# A nanobody against an EthD family reductase

Target, an EthD family reductase from Actinomycetes: MTVRTIALFSRRPGMSFAQFDDYWRETHAPLAAKVPGVVQYIQRHVVPQGDAGEPDNAFGIDGIAVLDYESAEAMEAGWASPDGQKALDDVPNFLGQHYVVVLEDYVVVPES

Starting nanobody: EVQLVESGGGLVQAGGSLRLSCVASGIIIRFRWLAWYRQPPGNERDWVATIISSNTYYADSVKGRFTVSRDNAKNTLYLQMNSLEPEDTATYYCWDFNNPIWGQGTLVTVSS

Backbone model:
């Protein structure tokens, strides 16, 4: 049975949003992409506001990651693997707080 | 400082039961991604059970015999192990995805 998770997170204190966004795309994404058992990984980037280039939200959300795994076994084995550990070891370099929930989609209006 | 301390291990006869505890400090375990792993003597660490928020998942080898739960008031994760078999002999570890550091574990020995 496939498992879908969503991670909501804030950037590491002291990073600008631009630094966080570049790090997540260019440095962390290649590490996370190597984690076995992940069948889809979508980064959902917050669109920054105005000339300051900063997110404008009360919850301090800087990014959202959606990961699908082929099973719960694959999910846990992937993060416990050497490549999973490398990706997890990188997390403090760009993330502050983060929170993970398990999701199920219900499509009301499909994309055209 | 985040600490997870496992306890409740011991020697038990096959068919018996034990409840393992993992007391957390420095974090609030409510809604976190937490897991139990075990390392049999001379073998690699194996996944046992996971709780993400209120969703639970189990390795096939323990499904129906083990139950993971948490007590938010005591900030404690539990693993209830029933119908124990000699193959369940291992050092058991709790694991926090957000702070993926391994502790000392608690030894469970199941005799025939």
């Amino acid at each position: 049975m496939t498992v879908r998770t969503i991670a909501l997170f804030s950037r590491r204190p002291g990073m600008s949003f631009a630094q966080f966004d570049d790090y997540w795309r260019e440095t962390h994404a290649p590490l996370a992409a190597k984690v076995p058992g992940v069948v889809q990984y979508i980064q959902r980037h917050v669109v920054p506001q105005g000339d300051a280039g900063e997110p404008d939200n009360a919850f301090g959300i800087d990014g959202i990651a959606v990961l699908d795994y082929e099973s719960a076994e694959a999910m846990e084995a992937g993060w416990a693997s050497p490549d999973g550990q490398k990706a997890l070891d990188d997390v403090p370099n760009f993330l502050g707080q983060h929170y993970v929930v398990v999701l199920e989609d219900y499509v009301v209006v499909p994309e055209s | 400082e985040v600490q997870l301390v496992e306890s409740g291990g011991g020697l038990v006869q096959a068919g018996g039961s034990l409840r393992l505890s993992c007391v957390a400090s420095g974090i609030i375990i409510r809604f976190r991604w937490l897991a139990w792993y075990r390392q049999p003597p001379g073998n690699e660490r194996d996944w046992v059970a996971t709780i993400i928020s209120s969703n639970t998942y189990y390795a096939d080898s323990v499904k129906g015999r083990f139950t993971v739960s948490r007590d938010n008031a005591k900030n404690t994760l539990y693993l209830q192990m029933n119908s124990l078999e000699p193959e369940d002999t291992a050092t058991y570890y709790c694991w926090d995805f957000n702070n993926p550091i391994w502790g000392q574990g608690t030894l469970v020995t199941v005799s025939s």

Residues are numbered sequentially along each chain, not by an antibody scheme. The structures and effects described here came from a structural model and, though plausible, remain untested predictions.

The site combined a helical stretch of the target, from Ala72 to Asp89, with a strand running from His98 to Val102. The nanobody's Trp33 lay against target Met75, Glu76, Trp79 and Val100, and joined Tyr37 and Thr50 in hydrogen bonding to Glu76. Its CDR2 loop touched Ala72, Met75 and Val102, while CDR3 reached Trp79, Leu88 and His98. Each variant was compared with the incumbent, the best design up to that point.

## Thr50→Gln, Ile52→Leu and Trp95→Val

These three mutations were predicted to diminish binding sharply. In the nanobody's CDR2, Thr50 had hydrogen bonded to target Glu76 and Ile52 had rested on Met75 and Val102; in CDR3, Trp95 had covered Leu88. The variant could not be placed reliably on the target, and no single mutation could be blamed.

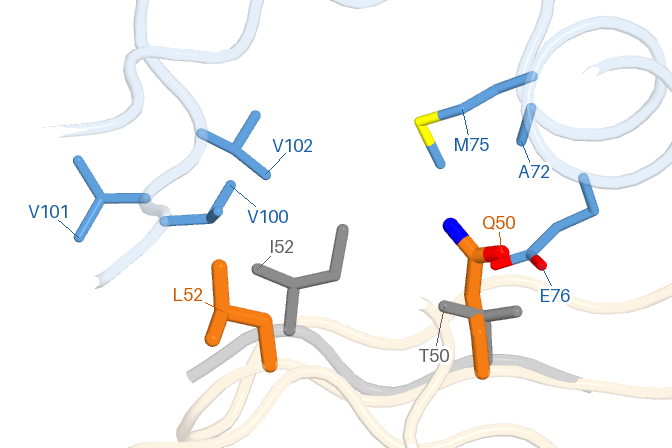
Ile52→Leu and Thr50→Gln laid onto the incumbent's pose near target Met75, Glu76 and Val102, with old side chains gray, new ones orange and target residues blue. Here and below, any dashes link polar atoms that lie close in one sampled model; a bond that most other predictions lack is treated as absent in the text.

## Thr50→His, Ile52→Tyr and Asn98→Tyr

Predicted affinity fell steeply with this combination. Rings replaced two compact CDR2 side chains and the CDR3 asparagine that had hydrogen bonded to target His98. Crowding was a possible cause, but no dependable pose emerged to confirm it.

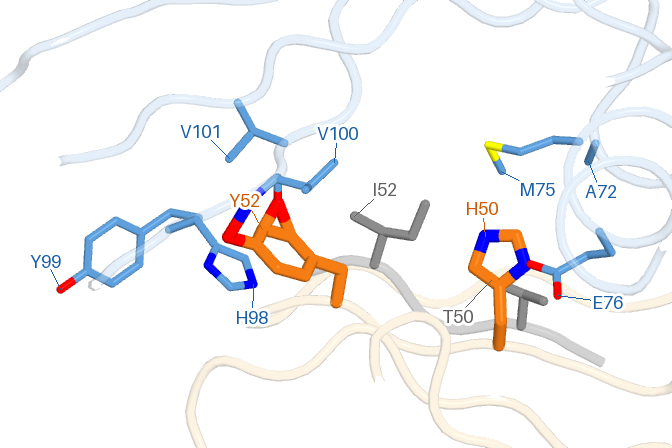
Ile52→Tyr and Thr50→His near target Met75, Glu76 and Val100.

## Phe31→Asn

Phe31→Asn, in CDR1, was predicted to be strongly deleterious. The phenylalanine had leaned on target Tyr99, and without it the binding position became uncertain. The ring may also have helped shape its own loop, so that one contact need not explain the loss.

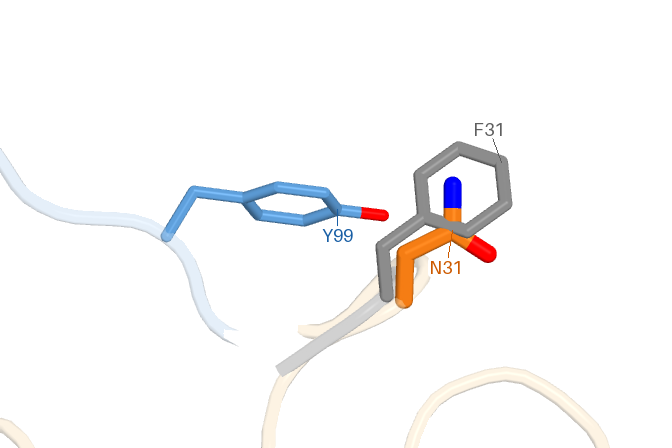
Phe31→Asn laid onto the incumbent's pose beside target Tyr99.

## Ser53→Asn

Ser53→Asn, in CDR2, was predicted to boost binding. Serine had only grazed target Tyr99, whereas asparagine hydrogen bonded to the backbone of Val100. The longer side chain presumably reached a polar group along the strand that serine could not. This variant became the incumbent.

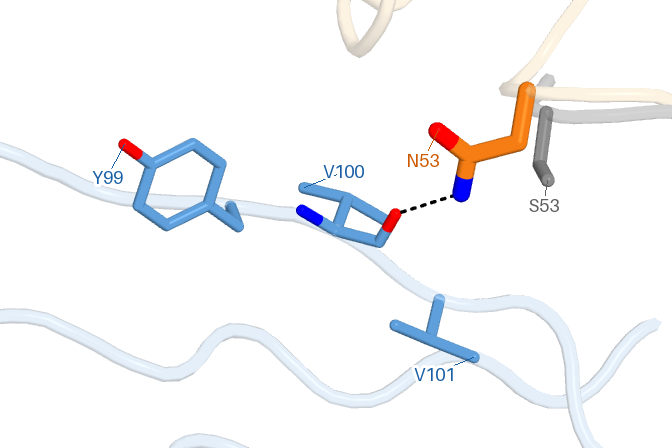
Ser53→Asn beside target Tyr99, Val100 and Val101.

## Tyr57→Leu

A large fall in predicted affinity followed Tyr57→Leu. This CDR2 tyrosine had lain against target Ala72, and the variant had no well-defined pose. A broad, flat ring may have covered the small alanine better than branched leucine could.

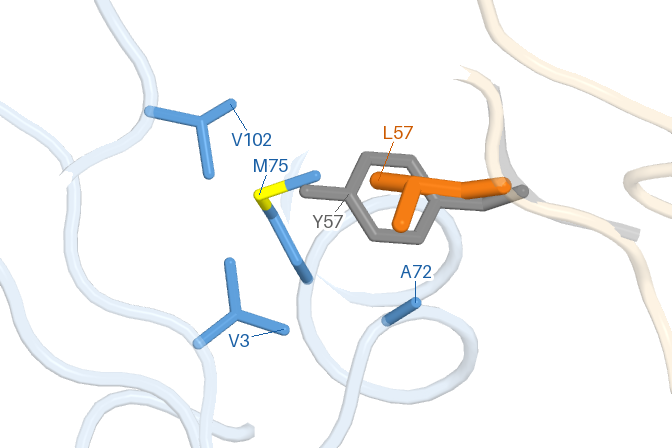
Tyr57→Leu near target Val3, Ala72, Met75 and Val102.

## Ala35→Phe, Thr50→Asp and Ile52→Tyr

Together, these mutations were predicted to diminish binding greatly. The nanobody's Ala35 had just brushed target Glu76, Thr50 had hydrogen bonded to it, and Ile52 had contacted Val100 and Val102. No convincing complex was obtained. Repulsion between Asp50 and Glu76 was plausible, as was crowding by either new ring.

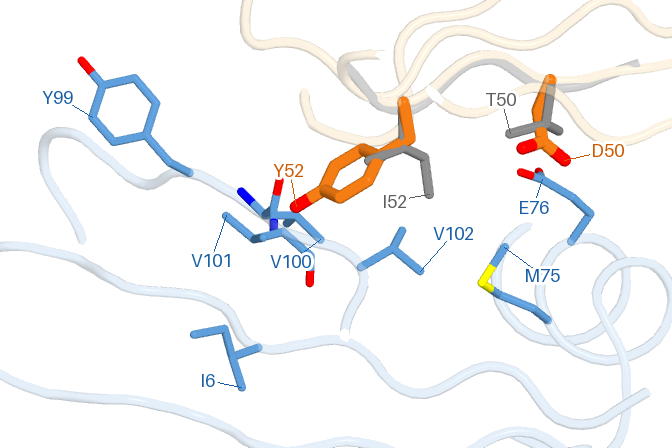
Ile52→Tyr and Thr50→Asp laid onto the incumbent's pose near target Glu76, Val100 and Val102.

## Arg30→Ser, Asn55→Arg and Pro100→Asn

Predicted affinity rose markedly with these three mutations. Position 30, in CDR1, made no lasting contact before or after. In CDR2, Arg55 kept asparagine's contact with target Val102 and added a salt bridge to Glu104. In CDR3, Asn100 still touched Leu88, as proline had, but also hydrogen bonded to Gln85 and Asp89.

Elsewhere, the nanobody's Tyr37 settled against Glu76, Asn98 bonded to His98 through its backbone instead of its side chain, Asn53 lost its hydrogen bond, and Asp60 came near the similarly charged target Glu73. This comparison alone could not divide the credit. All three mutations passed into the new incumbent.

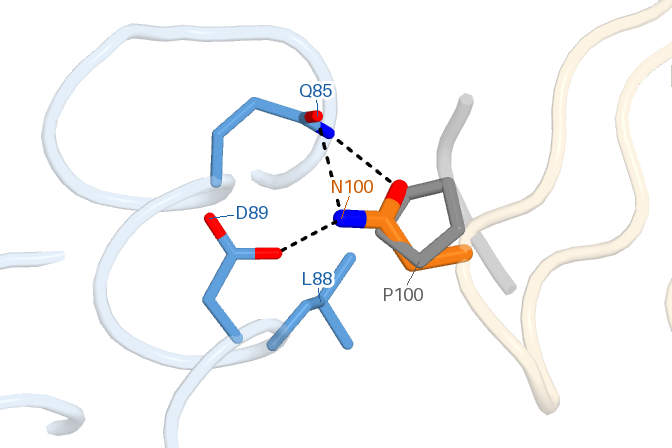
Pro100→Asn beside target Gln85, Leu88 and Asp89.

## Asn100→Pro

Returning the nanobody's position 100 to proline was predicted to be highly deleterious. Contact with target Leu88 survived, but the hydrogen bonds to Gln85 and Asp89 vanished, as expected of a residue with no donor group. This isolated Asn100 as an important part of the preceding gain, probably through those polar contacts.

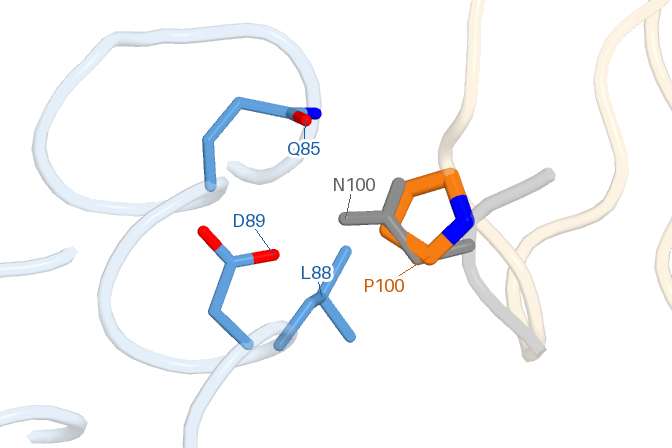
Asn100→Pro beside target Gln85, Leu88 and Asp89.

## Ser30→Glu, Phe31→Tyr and Trp33→Arg

This set of CDR1 mutations was predicted to diminish binding severely. Position 30 stayed clear of the target, and Tyr31 lost phenylalanine's contact with Tyr99. Arg33 touched Met75 and formed a salt bridge with Glu76, but gave up tryptophan's contacts with Trp79 and Val100. Lost nonpolar coverage was a likely contributor, although the mutations were not separated.

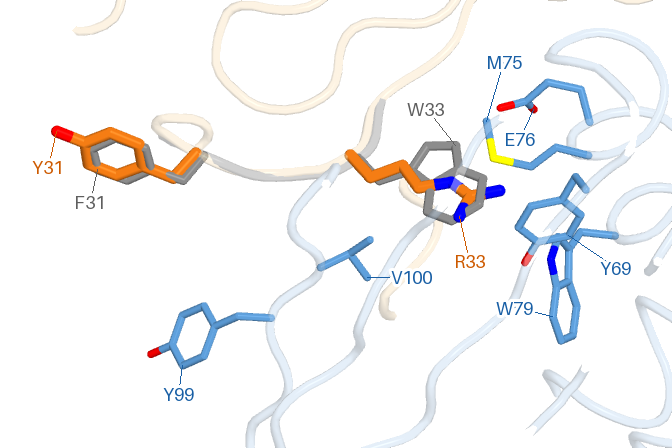
Trp33→Arg and Phe31→Tyr near target Met75, Glu76, Trp79 and Tyr99.

## Asn53→Val

Asn53→Val was predicted to be neutral. In this incumbent the CDR2 asparagine had already lost its backbone hydrogen bond and only skimmed target Tyr99. Valine made similarly faint contact with Val100 and Val101, so there was apparently little to lose. Asn53 was retained.

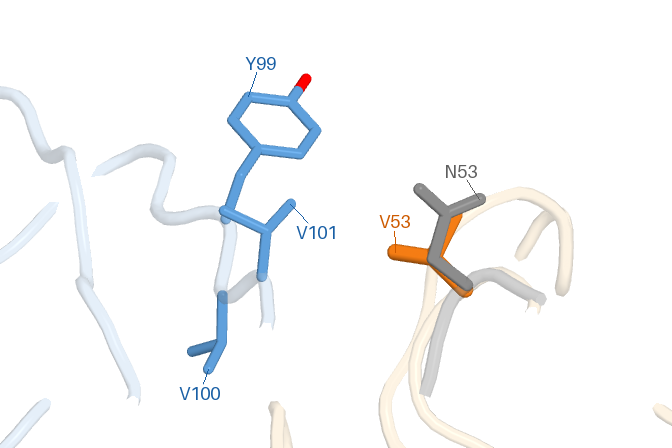
Asn53→Val beside target Tyr99, Val100 and Val101.

## Trp33→Val

Predicted affinity dropped sharply with Trp33→Val. Tryptophan had spanned target Met75, Glu76, Trp79 and Val100 while donating a hydrogen bond to Glu76. Valine reached only Val100. Hydrophobic character alone seemed insufficient without the indole ring's breadth and donor group.

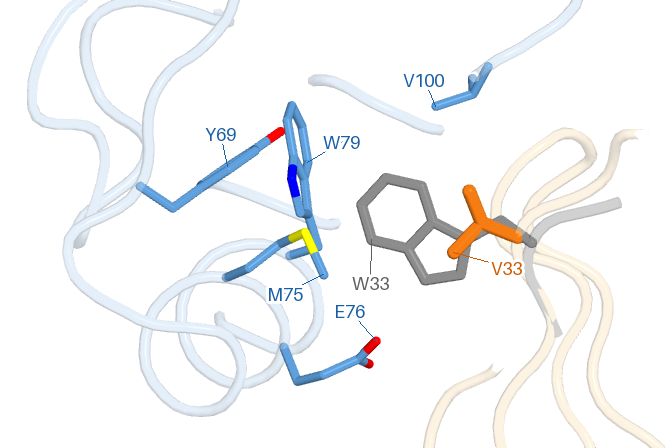
Trp33→Val near target Met75, Glu76, Trp79 and Val100.

## Arg55→Asn

Restoring asparagine at the nanobody's position 55 left predicted affinity essentially unchanged. Contact with target Val102 remained, the salt bridge to Glu104 disappeared, and neighbouring Asn53 regained its bond to the Val100 backbone. Either the salt bridge was worth little or the recovered bond offset it. The incumbent kept Arg55.

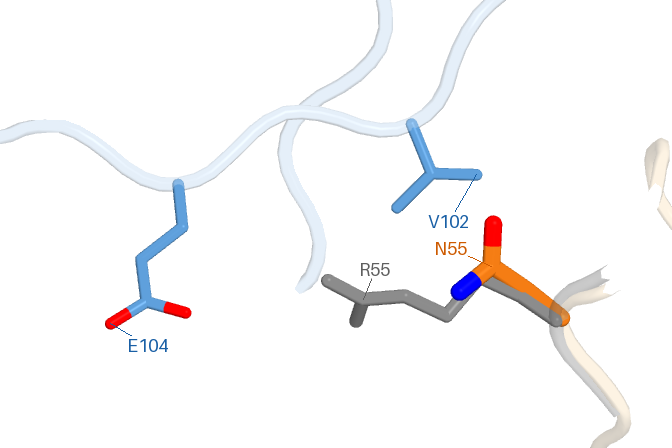
Arg55→Asn near target Val102 and Glu104.

## Asn100→Lys

Asn100→Lys was predicted to diminish binding. Lysine still touched target Leu88 and hydrogen bonded to Gln85, and it formed a salt bridge with Asp89. However, the nanobody's Tyr37 lost its packing against Glu76 and Ala80, and Phe31 left Tyr99, although Tyr57 gained Val3. The longer side chain may have shifted the nanobody enough to outweigh the charge pairing.

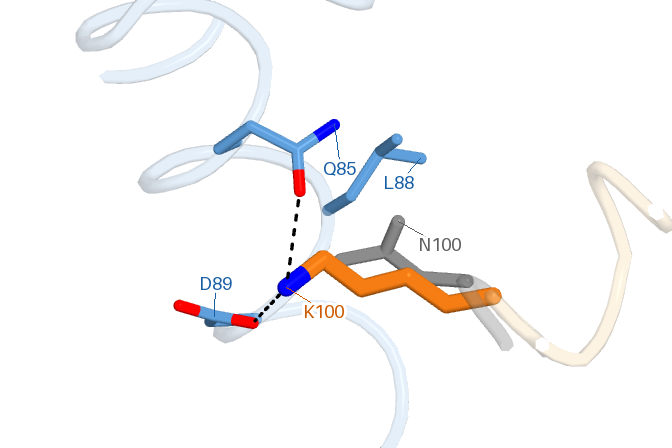
Asn100→Lys beside target Gln85, Leu88 and Asp89.

## Phe97→Lys

Phe97→Lys, in CDR3, was predicted to have little effect on binding. Like phenylalanine, lysine lay against target Trp79 and Leu88, its hydrocarbon stem presumably standing in for the ring. The nanobody's Phe31 also lost its contact with Tyr99, suggesting that this contact was dispensable in itself. The incumbent was unchanged.

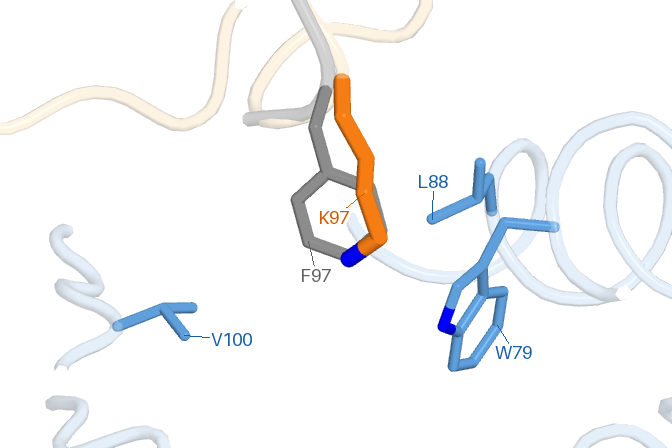
Phe97→Lys near target Trp79, Leu88 and Val100.

## Trp33→Lys

Trp33→Lys was predicted to be strongly deleterious. Lysine formed a salt bridge with target Glu76 but lost all of tryptophan's packing, including that against Met75, Trp79 and Val100. As with arginine, a complementary charge appeared to be a poor substitute for covering this largely nonpolar patch.

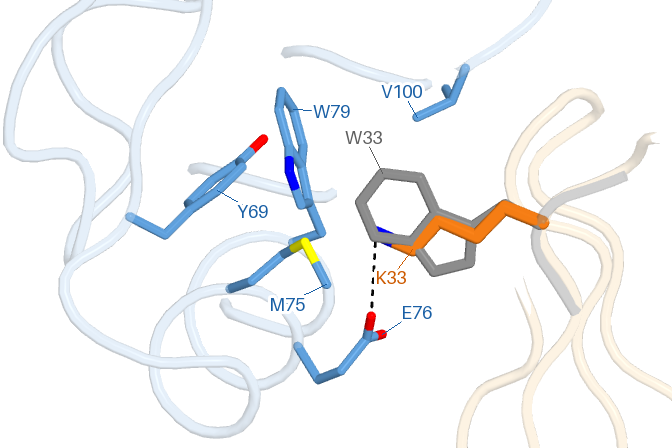
Trp33→Lys near target Met75, Glu76, Trp79 and Val100.

## Thr50→Asp, Ile52→Met and Asn100→Thr

Predicted affinity fell a long way with this trio. The mutations replaced the nanobody's Thr50 beside target Glu76, Ile52 on Val100 and Val102, and Asn100 between Gln85 and Asp89. No trustworthy pose remained. An acid again faced Glu76, and threonine may have been too short to match asparagine's bonds, but neither explanation was tested alone.

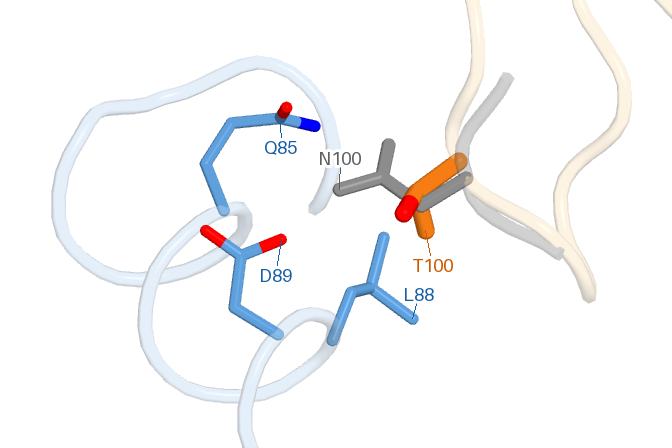
Asn100→Thr laid onto the incumbent's pose beside target Gln85, Leu88 and Asp89.

## Arg32→Asn

Arg32→Asn, in CDR1, was predicted to be beneficial. Neither side chain made persistent contact with the target, so direct contacts did not explain the gain. A small repositioning may have helped: the nanobody's Asp60 no longer lay close to target Glu73, Asn53 recovered its bond to the Val100 backbone, and Phe31 left Tyr99. The mutation was carried forward.

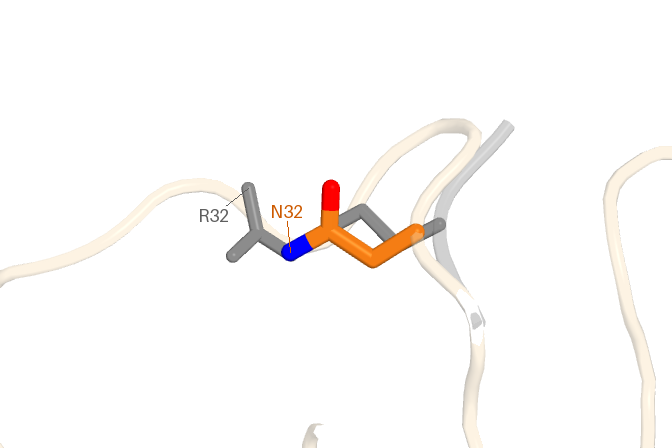
Arg32→Asn, with no target residue close enough to be drawn.

## The final design

The best design overall was the Arg32→Asn variant: EVQLVESGGGLVQAGGSLRLSCVASGIIISFNWLAWYRQPPGNERDWVATIINSRTYYADSVKGRFTVSRDNAKNTLYLQMNSLEPEDTATYYCWDFNNNIWGQGTLVTVSS

It differed from the start by Arg30→Ser, Arg32→Asn, Ser53→Asn, Asn55→Arg and Pro100→Asn. Its interface was modelled with confidence, and its predicted affinity was far higher than that of the starting nanobody.

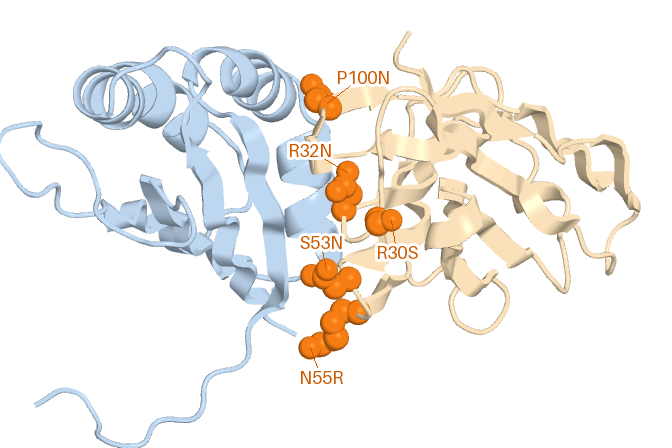
The whole final complex, with the target pale blue, the nanobody pale orange and the side chains that differ from the start as orange spheres.

## What the target wants from a binder

The predictions favored a broad aromatic side chain with a hydrogen bond donor at binder position 33, covering target Met75, Trp79 and Val100 while bonding to Glu76. Tryptophan did this, and neither a small hydrophobe nor a positive charge could replace it. Binder Tyr37 and Thr50 supplied further neutral donors to Glu76, with Trp47 and Tyr57 lying over Ala72 and Ile52 against Val102.

Around target Gln85, Leu88 and Asp89, the predictions favored a compact amide at binder position 100: asparagine outperformed lysine and, by a wide margin, proline. Nearby, binder positions 95 and 97 covered Trp79 and Leu88, with either phenylalanine or lysine serving at 97. Along the target strand, Asn53 and Asn98 offered hydrogen bonds to the backbone, although positions 53 and 55 tolerated some change. Outside direct contact, asparagine was preferred to arginine at position 32.

The modelled outcomes argued against shrinking the binder's aromatic residues at 31, 33 and 57, and against trading close packing for a salt bridge. Changes at 50 and 52 also warranted caution, particularly an acid facing Glu76, though these positions were only ever mutated together and alongside another.